# Nanobody Mutations Against a YgiT-type Zinc Finger Domain

The target is a YgiT-type zinc finger domain-containing protein, and the binder is a nanobody.

Target sequence: MKPDRCSFCKGRIVKGETEFMVRVGPELLVIRDIPAYVCEGCGEAYYTPDISRKIDRIMERFHESKLRVHPIAAGELGMQEVQEEIRIPA

Starting nanobody sequence: EVQLVESGGGLVQPGGSLRLSCVGSGRYTYMGIAGWYRQAPGQEPEFLARISSRGITDYADSVKGRFTISRDLAKSTVYLQMDYLKPEDTAVYYCNAEVGPHREEAWGQGTQVTVSS

Computed backbone of the complex, before any changes:
């Protein structure tokens, strides 16, 4: 599905690629190199129905643990959790 | 299917602040373009702010400079920081977002914000 204009900024839509980051349960999945129509102004991505269905399938198989992925290192923390450790001396 | 849940509303004095959260939940949670609206009794819904998948923001003139929309893509969460609150900000606040790779629109059920002495 390719819109005539971006739904966010009304900018021109051109062919490109994007990433899709999705939370699947307690995990984060990043799908790279997805063919998409991308807004030149704001970078919003629009997928064809076929690509959207493939994204759905990837998420499903990842949830079922039937898809091999490249692990990446990530860390998450809240600023409030570490306020004392990062206190800036006056 | 992704469901949106607002939280963070409540009673606050004029000049105070609140931070609203909108969390996407479901087996697979992805939010694209997201935004905040409000509706006071007897009035039409009012657009407040929206944020793109890339974090570009857009605000209604009525709240520019007082409200800040932000997001955490990894947590499928969108925030509305509301500062310098006035009695006229009293309303039910709703988030919405385009969810999933098919960009279907979803709405939360709303959270009440009351600004009163």

Every structure and binding effect discussed here is computed; none has been measured.

## Step 1: Tyr30Asn

Problem: Position 30 sits in CDR1, the nanobody's first binding loop. Here Asn, small and polar, replaces a large aromatic Tyr. Would you keep the Tyr30Asn variant or drop it?

Solution: Drop it; predicted binding suffers. In the baseline, Tyr30 packs against the target's Phe20 and Val22, while Asn30 reaches only Val22. Nearby, the binder's Arg27 loses its packing on target His63. The smaller side chain probably covers less of the greasy patch. The starting design remains the baseline.

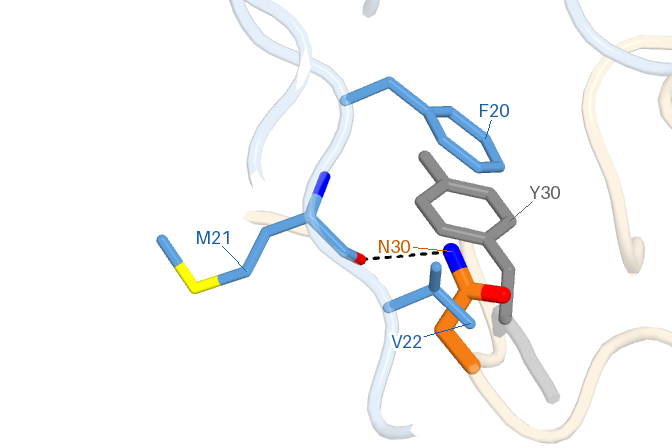
Close-up of Tyr30Asn, with the old side chain in gray, the new one in orange and the target's Phe20, Met21 and Val22 in blue. Dashes in these pictures mark polar contacts in a single prediction; the text goes by what most predictions agree on, which may be fewer bonds.

## Step 2: Thr29Val

Problem: One position earlier in CDR1, Thr29 becomes Val, similar in size but without the hydroxyl group. Would Thr29Val hurt how this binder sticks to the target?

Solution: No, it should actually help, according to the prediction. Yet the listed contact is the same before and after: a hydrogen bond between the binder's backbone at position 29 and the backbone of target Arg23. A side-chain swap leaves that bond in place, so the contacts don't explain the gain. Val29 is carried forward into the baseline.

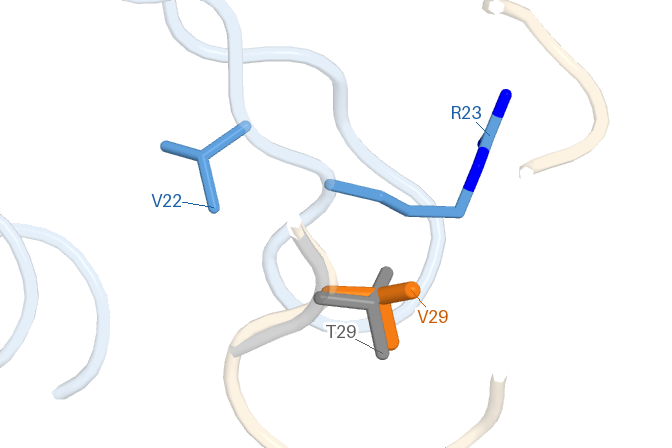
Close-up of Thr29Val beside the target's Val22 and Arg23.

## Step 3: Tyr30Asn/Met31Ile

Problem: Asn returns at position 30, now on a baseline with Val29, and neighboring Met31 in CDR1 becomes Ile. Where does the double variant land relative to the running best?

Solution: Above it, the model predicts. Tyr30 packs on target Phe20 and Val22; this time Asn30 keeps both contacts, and its side chain adds a hydrogen bond to the backbone of target Met21. Asn's polarity suits that bond, a likely part of the gain. Residue 31 has no steady target contact in either form, and the mutations came together, so neither can claim the credit. Both join Val29 in the baseline.

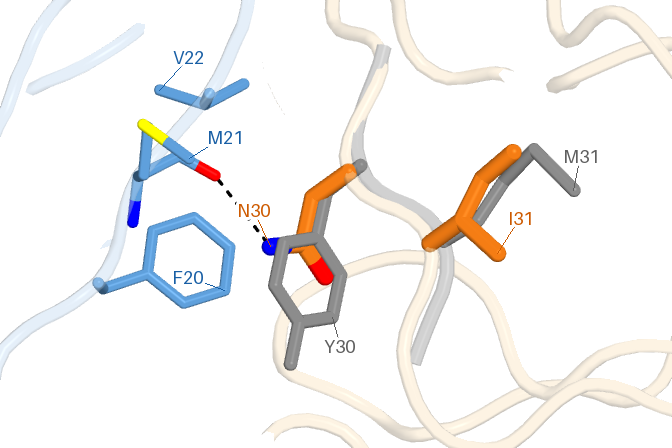
Close-up of Tyr30Asn/Met31Ile beside the target's Phe20, Met21 and Val22.

## Step 4: Arg54Lys/Ile56Ala

Problem: In CDR2, the second binding loop, Arg54 becomes Lys, keeping its positive charge, and Ile56 is trimmed to Ala. Would you keep this pair or drop it?

Solution: Either way; predicted binding doesn't really shift. Arg54 hydrogen-bonds to target Thr18 and packs on Gly43; Lys54 keeps only the packing. Ile56 packs on target Phe8 and Cys42, and Ala56 keeps just Phe8. The lost contacts may contribute little, though paired mutations could also mask opposing effects. The baseline stays as it was.

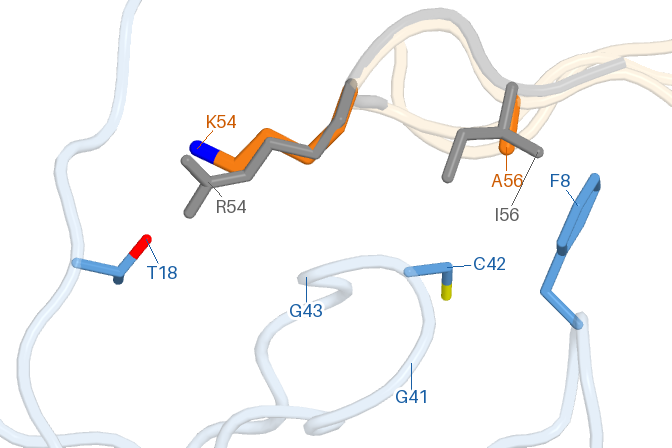
Close-up of Arg54Lys/Ile56Ala beside the target's Phe8, Thr18, Gly41, Cys42 and Gly43.

## Step 5: Arg50Met/Ile56Met

Problem: Two CDR2 residues both become Met, which is flexible, greasy and uncharged. Would Arg50Met/Ile56Met hurt how this binder sticks to the target?

Solution: Yes, it's predicted to hurt, and by a wide margin. In the baseline, the side chain of Arg50 hydrogen-bonds to the backbones of target Ser7 and Phe8 and packs on Phe8, while Ile56 packs on Phe8 and Cys42. The variant's placement is too uncertain to read new contacts. Met cannot replace Arg's hydrogen bonds, a plausible cause, but the pair doesn't separate the two effects. The baseline is unchanged.

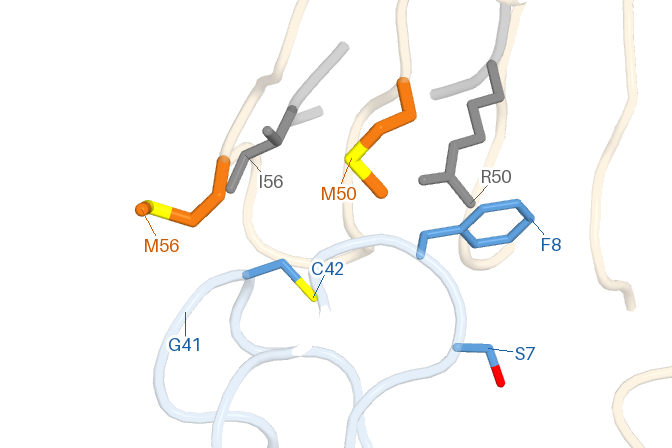
Close-up of Arg50Met/Ile56Met beside the target's Ser7, Phe8, Gly41 and Cys42.

## Step 6: Ile33Tyr/Arg50Thr

Problem: Ile33, at the end of CDR1, becomes the larger, aromatic Tyr, while Arg50 in CDR2 shrinks to Thr. Where does this variant land relative to the running best?

Solution: Far below it, by prediction. Ile33 packs on target Phe8 and Glu44, and Arg50 holds the backbones of Ser7 and Phe8. No reliable position emerges for the variant, so its contacts can't be compared. Thr is shorter and uncharged, and may not reach what Arg50 reaches; the bulk of Tyr33 could matter too. The baseline carries on without either mutation.

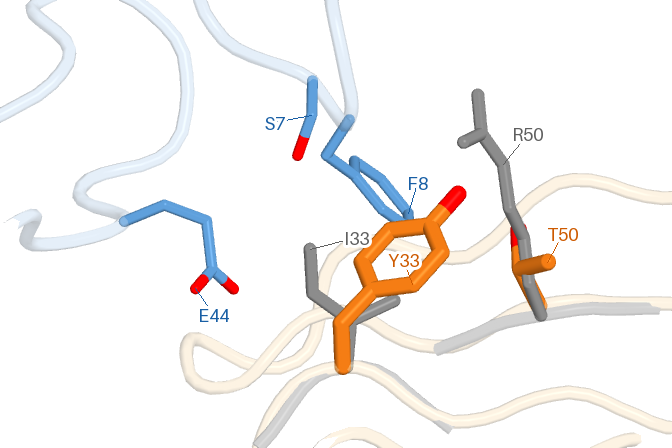
Close-up of Ile33Tyr/Arg50Thr, with the variant laid onto the earlier design's pose, beside the target's Ser7, Phe8 and Glu44.

## Step 7: Ser52Ala

Problem: Ser52 in CDR2 loses its hydroxyl group and becomes Ala. Would you keep the Ser52Ala variant or drop it?

Solution: Either way; the model expects about the same binding. Ser52 packs on target Phe8, and so does Ala52. The hydroxyl makes no listed hydrogen bond to the target, so losing it probably costs little. The baseline keeps Ser52.

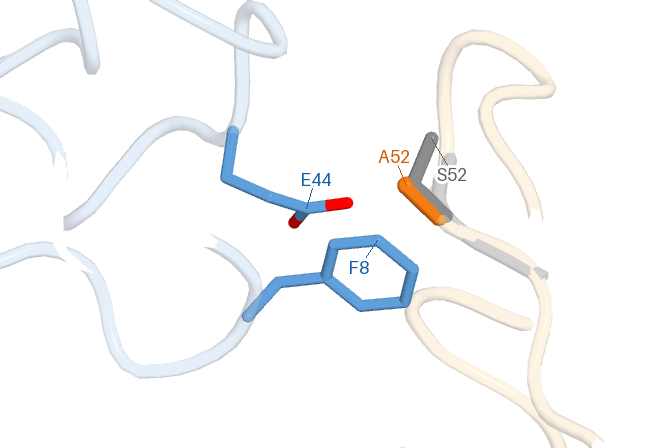
Close-up of Ser52Ala beside the target's Phe8 and Glu44.

## Step 8: Pro101Tyr

Problem: In CDR3, the third binding loop, compact Pro101 becomes a large aromatic Tyr. Would Pro101Tyr hurt how this binder sticks to the target?

Solution: Yes, and the predicted damage is large. Pro101 packs on target Phe20, Ser52, Ile55 and Met59, and its backbone hydrogen-bonds to Ser52. Tyr101 gains Tyr47 and Asp56, including a side-chain hydrogen bond to Asp56, but loses Met59 and the backbone bond. Elsewhere, binder residues Arg27, Tyr28 and Arg50 each lose a contact. The bulkier side chain may disturb the surrounding fit more than its new contacts repay. Pro101 stays in the baseline.

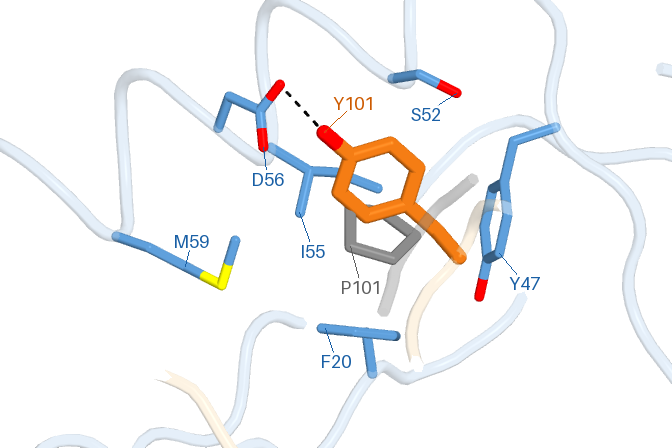
Close-up of Pro101Tyr beside the target's Phe20, Tyr47, Ser52, Ile55, Asp56 and Met59.

## Step 9: Ser53Thr/Arg54Lys

Problem: Two CDR2 neighbors change conservatively: Ser53 gains a methyl group as Thr, and Arg54 becomes Lys. Where does the pair land relative to the running best?

Solution: On par, as far as the model can tell. Ser53 hydrogen-bonds to target Glu44 through both backbone and side chain; Thr53 keeps both bonds and adds packing on Glu44. Lys54 keeps Arg54's packing on Gly43 but gives up the hydrogen bond to Thr18. Thr retains the hydroxyl, which probably helps preserve the Glu44 contact. The baseline doesn't move.

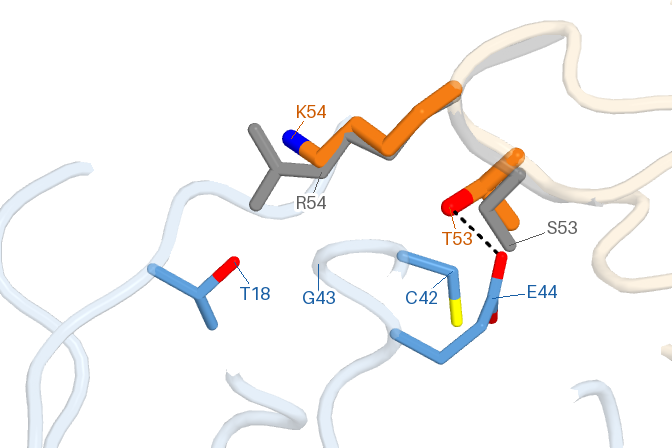
Close-up of Ser53Thr/Arg54Lys beside the target's Thr18, Cys42, Gly43 and Glu44.

## Step 10: Ser53Thr

Problem: Now Ser53Thr is tested alone, with Arg54 left in place. Would you keep it or drop it?

Solution: Either choice is fine; predicted binding barely differs. Ser53 and Thr53 make the same two hydrogen bonds to target Glu44, one through the backbone and one through the side chain. Both residues carry a hydroxyl, which likely explains the tolerance. Ser53 remains in the baseline.

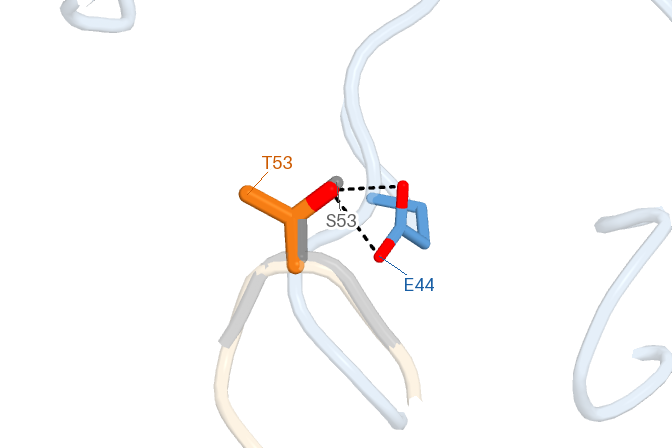
Close-up of Ser53Thr beside the target's Glu44.

## Step 11: Tyr28Lys

Problem: Tyr28 in CDR1 trades its aromatic ring for the long, positively charged chain of Lys. Would Tyr28Lys hurt how this binder sticks to the target?

Solution: Yes, it's predicted to hurt badly. Tyr28 packs on target Val24, Met59, Glu60 and His63; Lys28 keeps only Met59. Binder Arg50 also loses its hydrogen bond to Ser7, and His102 its packing on Asp56. Without the broad aromatic ring, Lys probably cannot cover the same surface. The baseline keeps Tyr28.

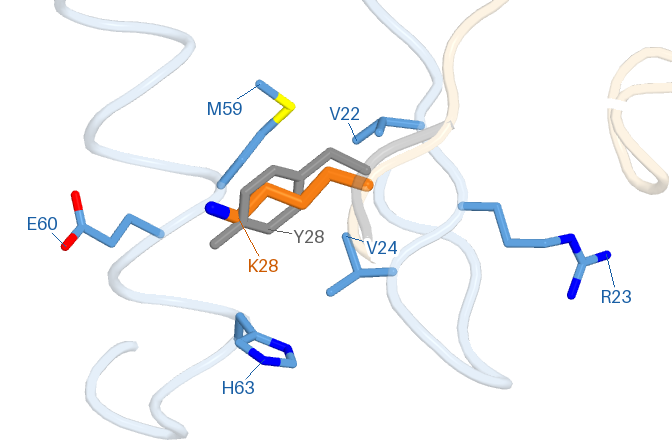
Close-up of Tyr28Lys beside the target's Val22, Arg23, Val24, Met59, Glu60 and His63.

## Step 12: Ile51Trp/Ser52Met

Problem: Two adjacent CDR2 residues grow: Ile51 becomes Trp and Ser52 becomes Met. Where does the variant land relative to the running best?

Solution: Well below it, the prediction says. Ile51 only grazes target Phe8, while Ser52 packs on it. The variant has no dependable placement, so its new contacts are unknown. Added bulk may be hard to fit here, but the pair doesn't show which residue matters more. Neither mutation enters the baseline.

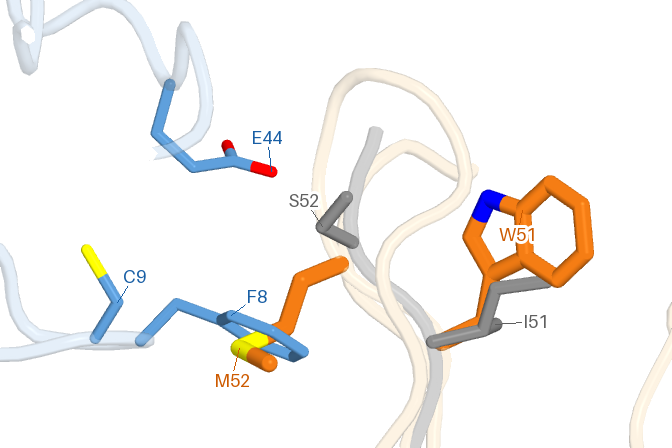
Close-up of Ile51Trp/Ser52Met, with the variant laid onto the earlier design's pose, beside the target's Phe8, Cys9 and Glu44.

## Step 13: Tyr28Arg/Ile56Ala

Problem: Tyr28 becomes Arg, another positively charged residue, and Ile56 in CDR2 is cut back to Ala. Would you keep this combination or drop it?

Solution: Drop it; binding is expected to suffer. Tyr28 packs on target Val24, Met59, Glu60 and His63, but Arg28 holds only the first two. Ala56 keeps Phe8 and loses Cys42, while binder Arg27 loses His63. Losing the aromatic ring at 28 is a likely contributor, though the pair leaves the blame unsettled. The baseline stands.

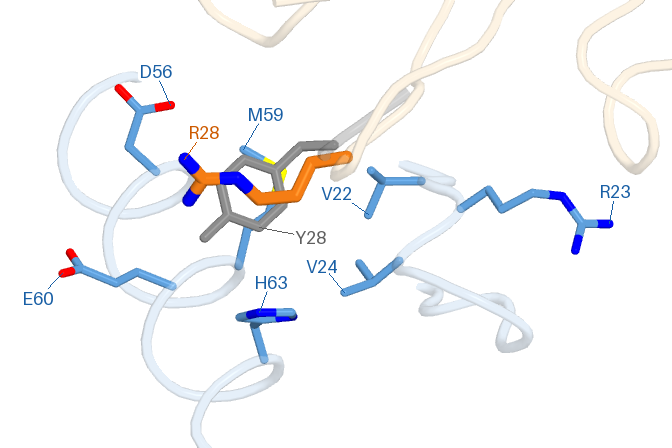
Close-up of Tyr28Arg beside the target's Val22, Arg23, Val24, Asp56, Met59, Glu60 and His63.

## Step 14: Arg27Leu/Ile33Phe

Problem: Both ends of CDR1 change: Arg27 loses its charge as Leu, and Ile33 becomes aromatic Phe. Would this pair hurt how the binder sticks to the target?

Solution: Yes, severely, if the model is right. Arg27 packs on target His63, and Ile33 on Phe8 and Glu44. The variant can't be placed with confidence, so the fate of these contacts is unclear. Phe is larger than Ile and may fit poorly, but Arg27Leu could be equally responsible. The baseline retains both original residues.

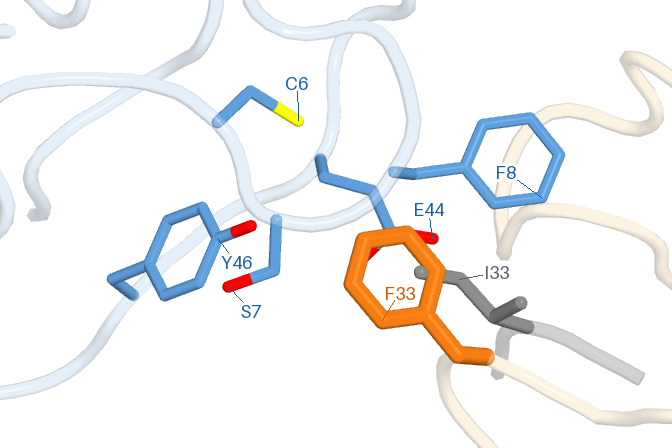
Close-up of Ile33Phe beside the target's Cys6, Ser7, Phe8, Glu44 and Tyr46.

## Step 15: Arg50Ile/Ser52Ile

Problem: Two CDR2 residues, one charged and one small and polar, both become greasy, branched Ile. Where does the variant land relative to the running best?

Solution: Far below it, in the model's estimate. Arg50's side chain hydrogen-bonds to the backbones of target Ser7 and Phe8, and both Arg50 and Ser52 pack on Phe8. The variant's own pose is too doubtful to interpret. Ile cannot form Arg's side-chain hydrogen bonds, which may explain part of the loss; extra bulk at 52 may add to it. The baseline is untouched.

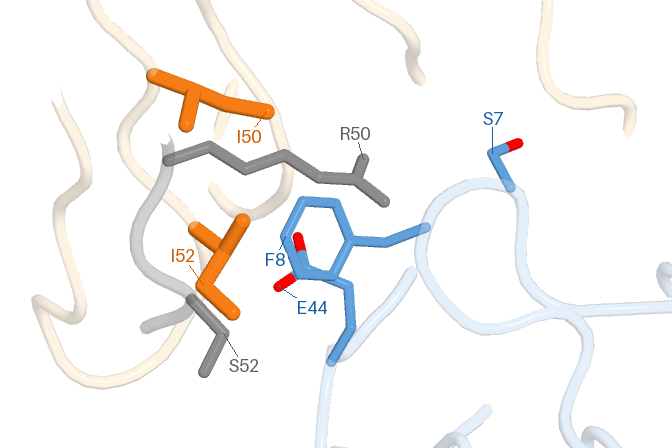
Close-up of Arg50Ile/Ser52Ile beside the target's Ser7, Phe8 and Glu44.

## Step 16: Ile51Pro/Thr57Arg

Problem: Ile51 in CDR2 becomes Pro, and Thr57, at the loop's far end, becomes the large, charged Arg. Would you keep this variant or drop it?

Solution: Drop it; predicted binding falls sharply. Ile51 and Thr57 each make only marginal contact with target Phe8, and the variant yields no trustworthy arrangement. With so little direct contact to lose, the interface doesn't explain the size of the drop. The baseline keeps Ile51 and Thr57.

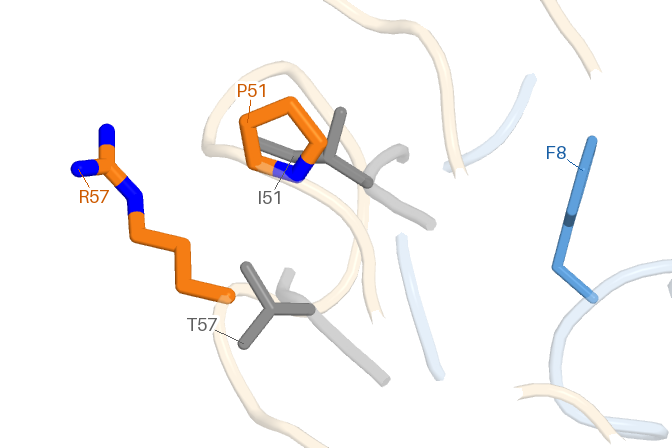
Close-up of Ile51Pro/Thr57Arg beside the target's Phe8.

## Step 17: Tyr28Gly

Problem: Tyr28 is reduced to Gly, which has no side chain beyond a hydrogen. Would Tyr28Gly hurt how this binder sticks to the target?

Solution: Yes, it's predicted to hurt. Tyr28's packing on target Val24, Met59, Glu60 and His63 disappears, leaving faint contact with Val22, Arg23 and Val24. Binder His102 also stops packing on Asp56. The missing aromatic bulk is the likely reason. Tyr28 stays.

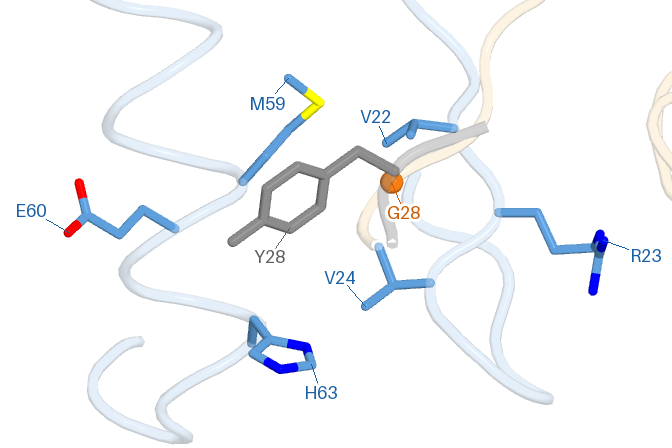
Close-up of Tyr28Gly beside the target's Val22, Arg23, Val24, Met59, Glu60 and His63.

## The Best Design: Thr29Val/Tyr30Asn/Met31Ile

The overall best carries three CDR1 mutations, and its predicted binding is far better than the starting design's. Confidence in its modelled interface is moderate.

Final nanobody sequence: EVQLVESGGGLVQPGGSLRLSCVGSGRYVNIGIAGWYRQAPGQEPEFLARISSRGITDYADSVKGRFTISRDLAKSTVYLQMDYLKPEDTAVYYCNAEVGPHREEAWGQGTQVTVSS

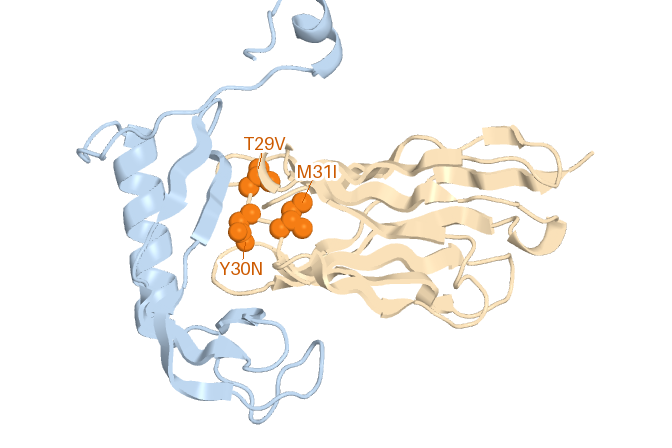
The whole final complex, with the target in pale blue, the binder in pale orange and the side chains that differ from the start as orange spheres.

## What This Target Wants From a Binder

In CDR1, the predictions favor an aromatic Tyr at 28, facing target Val24, Met59, Glu60 and His63; Gly and Lys both fare worse alone, and Arg does in a pair. They favor Val at 29, for reasons the contacts don't show. Asn at 30 looks useful beside Val29 and Ile31, but not alone in the starting design.

In CDR2, they favor keeping Arg50, whose side chain holds the backbones of Ser7 and Phe8; every replacement fared far worse, though always with a partner mutation. Position 52 accepts small Ser or Ala, while larger residues failed in pairs. A hydroxyl at 53, from Ser or Thr, suits Glu44. Lys at 54 looks tolerable in pairs.

In CDR3, compact Pro101 is favored over bulky Tyr. Arg103, which forms a salt bridge with target Glu44, looks worth keeping but was never tested.

The predictions advise against stripping the ring from 28 or the charge from 50, and urge caution with bulk at 33, 51 and 52, where paired mutations leave the cause open.